Client: My target is a 3'-5' exonuclease domain-containing protein from Perkinsus, possibly just one domain of it: MSTDTYVGDIHIVDGPDDLYEFCRNILFREPLGLDFEWNREFKGQNNPIALIQVATPTNGVLLFRCRPGEDLHPILRDALTCPNTVKVVCGFDSRDKKKLMESFGIEIPPRSLVDVSKEAQRQGMHKTGLKAICRDLQFNIFKPTYPNFHQWSGRLRKSQIRYAAADAWFPLLIAVEWGLIDIDESVQEQMLDLVDSYATV

My starting design is a 77-residue minibinder: MLTPEDIERIRSIARRGAFRRGMSIREKNAIAKLRYAARAAAAGDADRSAELLSEFRRILRGSPNLDELVRKFPSLR

How does it sit?

Consultant: All structures and outcomes here are computed, not measured, with each effect resting on how a model rates the predicted interface. Residues numbered above 100 are the target's, and the rest are the binder's.

Helix 2 makes most of the contact. Ile25, Lys28 and Asn29 gather around Trp178, while Lys33 and Tyr36 meet the stretch from Asp136 to Phe139. Arg35 and Arg39, with Arg11 and Arg15 from helix 1, form salt bridges to an acidic patch of Glu185, Glu189 and Asp193. Helix 3 touches Gln138.

Client: The first trial is Ser24Pro/Ala32Val. Ser24, in a loop, grazes Gln123, and Ala32, in helix 2, brushes Leu137 and Glu177.

Consultant: The pair is expected to help, so both edits carry forward. Val32 packs against Leu137, while Pro24 has no lasting target contact. Valine may add hydrophobic contact and proline may stiffen the loop, but their effects can't be separated.

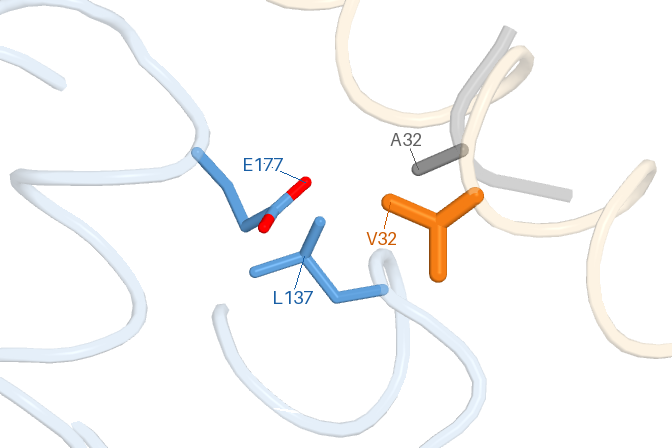
Ala32Val beside Leu137 and Glu177, with the old side chain gray, the new one orange and target residues blue. These views use one predicted model apiece and draw its polar contacts as dashes; the discussion ignores those that don't recur across predictions.

Client: What about Asn29Pro/Leu52Ala? Asn29 hydrogen-bonds to Asp136 and Trp178, and Leu52, in helix 3, rests against Gln138.

Consultant: It scores far below the best design so far, with no reliable pose. Proline cannot donate those hydrogen bonds and tends to disrupt helices, though shrinking Leu52 could also contribute.

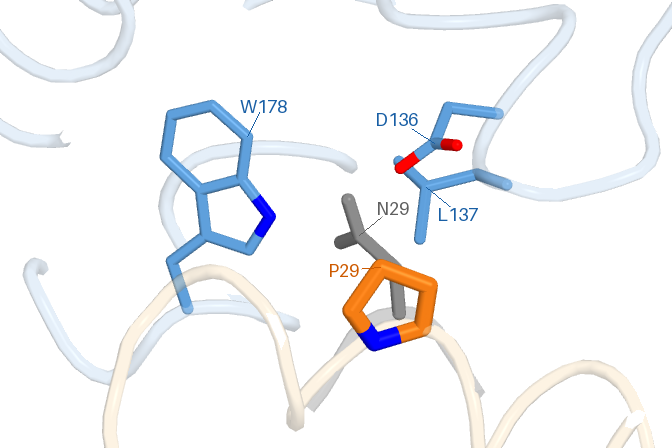
Asn29Pro laid onto the earlier pose, with Asp136, Leu137 and Trp178.

Client: And Lys28Tyr/Leu52Asn? Lys28 lies against Trp178 and hydrogen-bonds to its backbone, while Leu52 touches Gln138.

Consultant: This comes out far behind in the prediction, and the model cannot place the binder with confidence. Both trials replacing Leu52 fare badly, which hints that it matters, but each includes another edit.

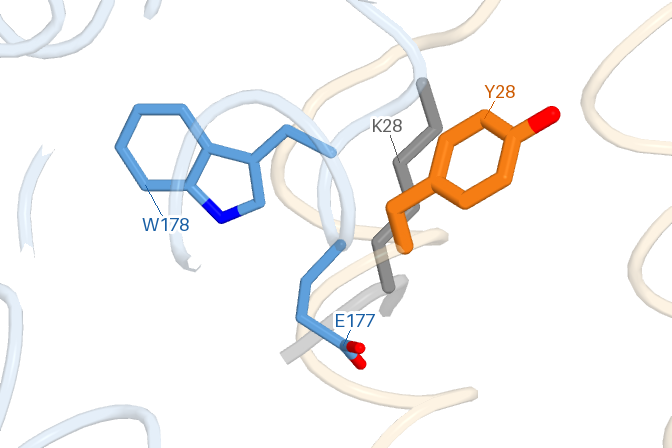
Lys28Tyr with Glu177 and Trp178.

Client: Next is Arg15Asn/Asn29Val/Tyr36Phe. Arg15 pairs with Glu177 and Glu189 and hydrogen-bonds to Gln188. Asn29 bonds to Asp136 and Trp178, and Tyr36 lies against Gln138 and Phe139.

Consultant: It ranks much lower, again without a trustworthy pose. Losing the charge at 15 or the hydrogen-bonding amide at 29 could plausibly explain that.

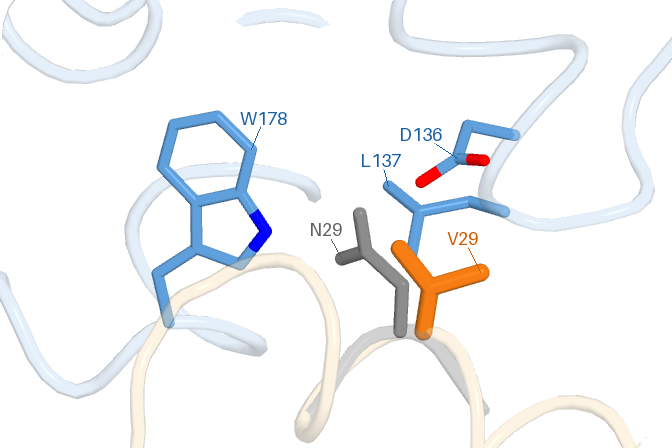
Asn29Val laid onto the earlier pose, with Asp136, Leu137 and Trp178.

Client: How about Ala18Arg alone? Ala18, in helix 1, makes no consistent contact.

Consultant: This is expected to be a stronger binder, and the edit stays. Arg18 forms a salt bridge with Glu185 and hydrogen-bonds to Gln188 and the Glu177 backbone. A long, positive side chain apparently reaches acidic surface that alanine leaves unused.

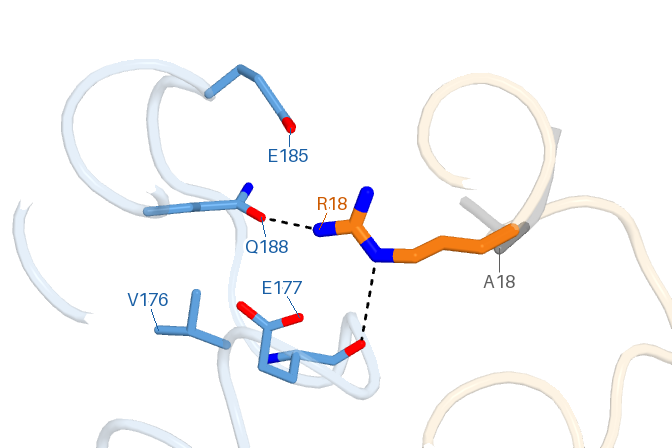
Ala18Arg with Val176, Glu177, Glu185 and Gln188.

Client: Then Phe19Arg/Lys28Tyr/Arg71Ser? Phe19, in helix 1, now lies against Trp178 and Gly179. Lys28 holds Trp178, and Arg71, in a loop, has no stable contact.

Consultant: Together they are expected to hurt. Arg19 hydrogen-bonds to the backbone of Glu177 and Trp178, Tyr28 packs against Leu137, Glu177 and Trp178, and Ser71 stays clear. However, the binder shifts and Arg11 and Arg15 lose salt bridges, which may outweigh the gains.

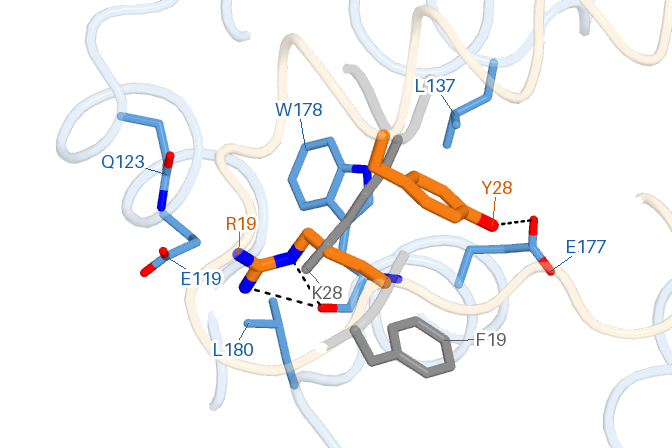
Phe19Arg/Lys28Tyr, with the old binder laid onto the new pose, near Leu137, Glu177 and Trp178.

Client: What of Ile25Leu/Lys33Leu/Arg35Lys? Ile25 nestles among Ala120, Gln123, Met125 and Trp178. Lys33 bonds to the Asp136 backbone, and Arg35 pairs with Glu189 and Asp193 and touches Leu192.

Consultant: The variant ranks lower. Leu25 loses Ala120, Leu33 settles against Leu137 and Gln138, and Lys35 switches to Glu177. The binder moves, costing Arg15 its bonds to Glu177, Gln188 and Glu189. Even conservative swaps may upset the fit, though no single one can be blamed.

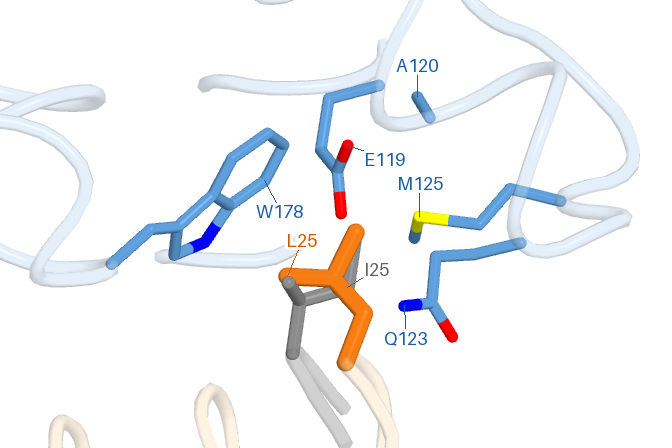
Ile25Leu with Glu119, Ala120, Gln123, Met125 and Trp178.

Client: Consider Lys28Tyr/Val32Ala/Tyr36Ala. Lys28 holds Trp178, Val32 touches Leu137 and Glu177, and Tyr36 rests on Phe139.

Consultant: That comes out ahead in the prediction and becomes the best design so far, returning position 32 to alanine. In a shifted pose, Tyr28 meets Trp178, Ala32 meets Leu137 and Ala36 meets Gln138. Tyr28 also appears in two losing trials, so perhaps it needs the smaller side chains along helix 2 to let the binder settle.

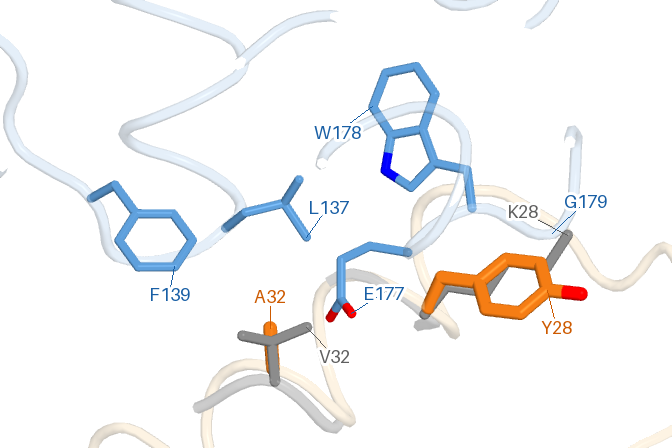
Lys28Tyr/Val32Ala with Leu137, Phe139, Glu177 and Trp178.

Client: And Phe19Arg/Ile31Val? Neither Phe19 nor Ile31, in helix 2, keeps a target contact at this point.

Consultant: It is expected to be a much weaker binder. Arg19 only skims Asp182, Ile183 and Gln188, and Val31 stays off the target. The pose changes, breaking the salt bridges from Arg15 to Glu189 and Arg35 to Asp193. Ile31 might support the binder's fold, but the contacts don't establish a cause.

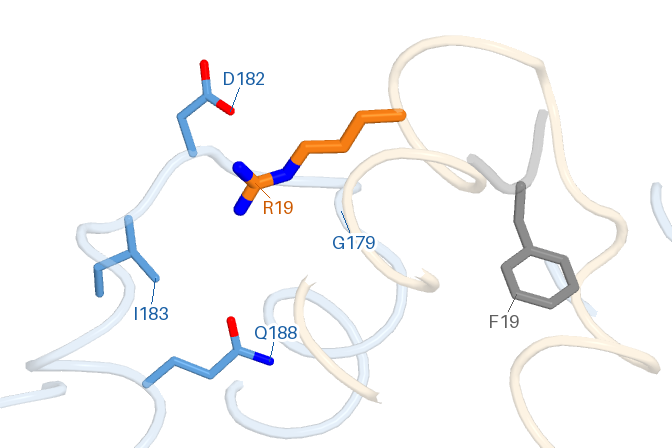
Phe19Arg, with the old binder laid onto the new pose, near Asp182, Ile183 and Gln188.

Client: What about Phe19Arg/Arg58Glu? Arg58, in helix 3, is also out of regular contact.

Consultant: This pair scores above the best design so far, and both edits are kept. Arg19 hydrogen-bonds to Gln188 and the Ile183 backbone and lies against Glu185, while Arg18 gains a salt bridge to Glu177. Glu58 has no steady contact. Given its earlier trials, Arg19 seems to depend on the accompanying edits, and Glu58 may contribute indirectly.

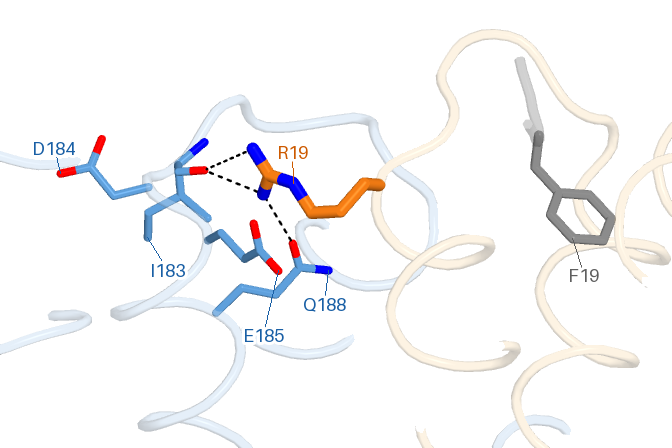
Phe19Arg, with the old binder laid onto the new pose, near Ile183, Glu185 and Gln188.

Client: Now Glu8Gln/Arg9Gln/Tyr28Phe. Glu8 and Arg9, in helix 1, don't engage the target, and Tyr28 leans on Trp178.

Consultant: The result ranks far lower. Phe28 still meets Trp178 and the glutamines remain uninvolved, yet the binder shifts and Arg18 lets go of Glu177 and the Gln188 backbone. The edited residues' contacts don't explain this, so the missing hydroxyl is only one suspect.

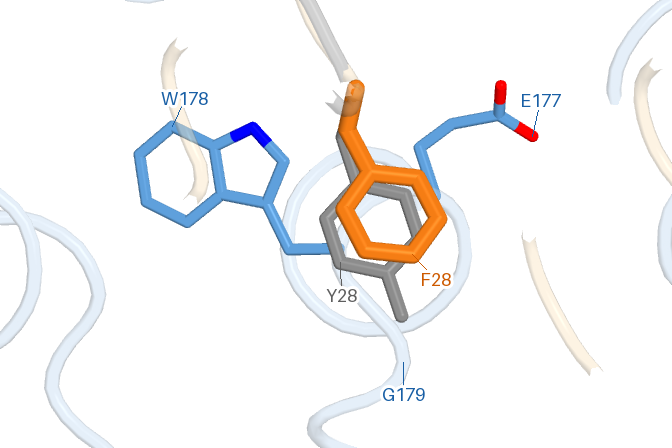
Tyr28Phe with Glu177, Trp178 and Gly179.

Client: What does Arg18Lys do? Arg18 now pairs with Glu177 and Glu189, bonds to the Gln188 backbone and touches Leu192.

Consultant: It is expected to hurt. Lys18 merely brushes Val176 and Gln188, and Arg19 loses Ile183 and Glu185, although Arg11 and Arg15 pick up Glu189. Since the charge is unchanged, arginine's reach and broad hydrogen-bonding tip are probably what count here.

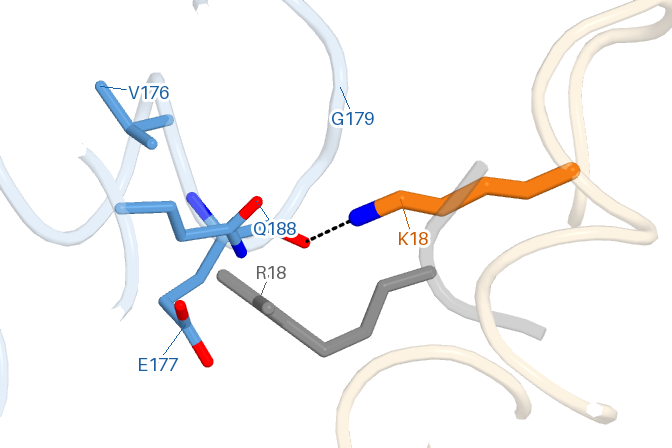
Arg18Lys, with the old binder laid onto the new pose, near Val176, Glu177 and Gln188.

Client: How does Tyr28Arg/Asn29Lys fare? Tyr28 packs against Trp178, while Asn29 hydrogen-bonds to it and touches Asp136.

Consultant: It falls far behind in the prediction, leaving no dependable pose. Both edits replace partners of Trp178, and two long, positive side chains may fit poorly there.

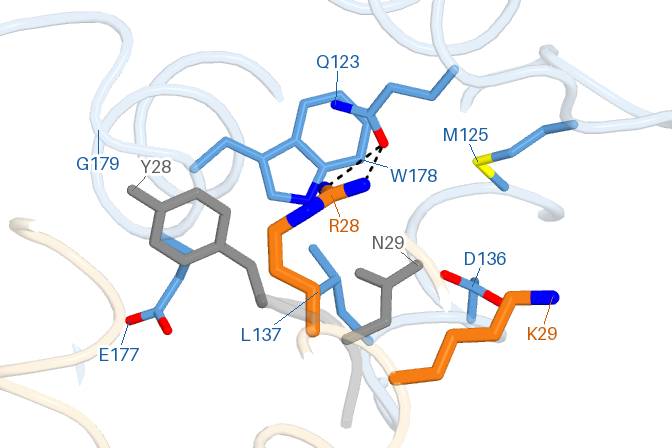
Tyr28Arg/Asn29Lys with Asp136, Leu137, Glu177 and Trp178.

Client: And Lys33Ser/Arg35Trp? Lys33 now only grazes Gln138. Arg35 bonds to the Leu137 backbone and lies against Phe139 and Leu192.

Consultant: That scores far below the best design so far. Ser33 bonds to the Leu137 backbone, but Trp35 keeps only Phe139, and the shifted pose pulls Arg18 off Glu177. A rigid ring may be a poor substitute for arginine's flexible stem and polar tip.

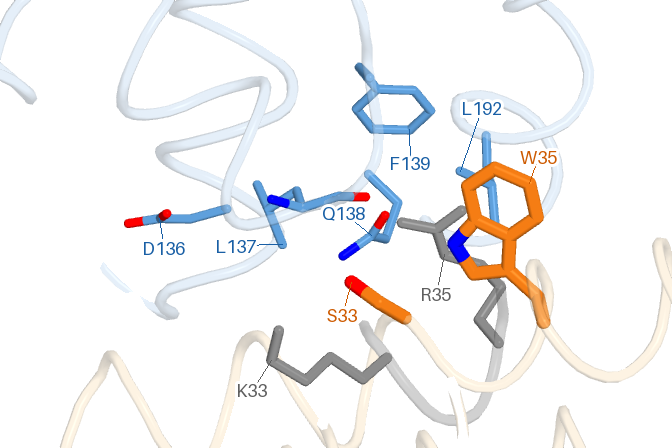
Lys33Ser/Arg35Trp with Leu137, Gln138, Phe139 and Leu192.

Client: What about Arg21Glu/Arg35Val/Leu52Gln? Arg21, in a loop, forms a salt bridge with Asp182. Arg35 spans Leu137, Phe139 and Leu192, and Leu52 hardly reaches Gln138.

Consultant: It is expected to be a far weaker binder. Gln52 hydrogen-bonds to Gln138, but Glu21 and Val35 lose hold of the target and the binder moves. Glutamate is likely repelled by Asp182, and valine is probably too short.

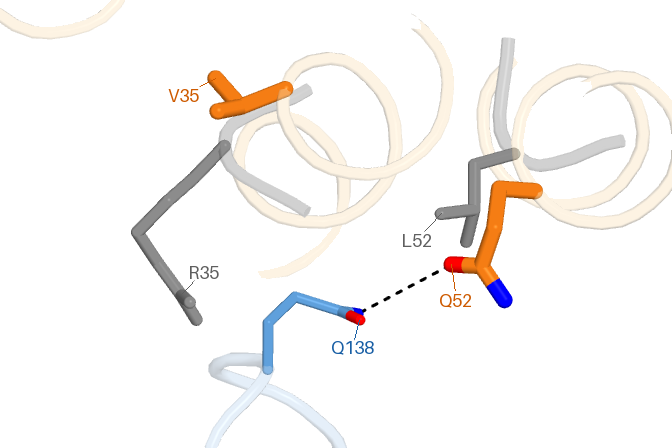
Arg35Val/Leu52Gln, with the old binder laid onto the new pose, near Gln138.

Client: Which design is best overall?

Consultant: The one carrying Ala18Arg/Phe19Arg/Ser24Pro/Lys28Tyr/Tyr36Ala/Arg58Glu, which ranks far higher than the start and has a confidently predicted interface: MLTPEDIERIRSIARRGRRRRGMPIREYNAIAKLRAAARAAAAGDADRSAELLSEFREILRGSPNLDELVRKFPSLR

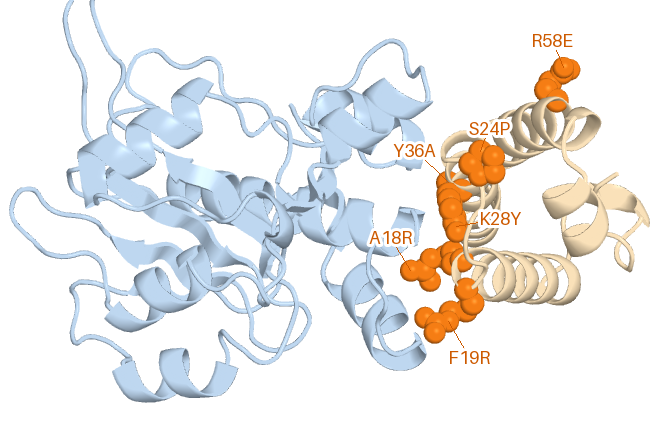
The final complex, with the target pale blue, the binder pale orange and side chains that differ from the start as orange spheres.

Client: So what does this target want from a binder?

Consultant: The predictions favor arginines facing its acidic surface. The clearest case is Arg18, against Glu177, Gln188 and Glu189, which outranks both alanine and lysine in single edits. Arg15, Arg19 and Arg21 extend that contact to Glu185, Ile183 and Asp182, though Arg19 depends on its context.

Around Trp178, they favor hydrophobic Ile25, aromatic Tyr28 and hydrogen-bonding Asn29. Along Leu137 to Phe139, they favor small side chains at 32 and 36, alongside Tyr28, with long Arg35 spanning to Leu192 and Arg48 bonding to Gln138. This evidence is less direct, coming from combined edits and modelled contacts.

They argue against lysine at 18 and, more tentatively, against a negative charge at 21 or replacing Asn29, Arg35 or Leu52, since every variant with such a change ranks lower. Above all, be wary of edits that gain a local contact while pulling helix 1's arginines off the acidic patch.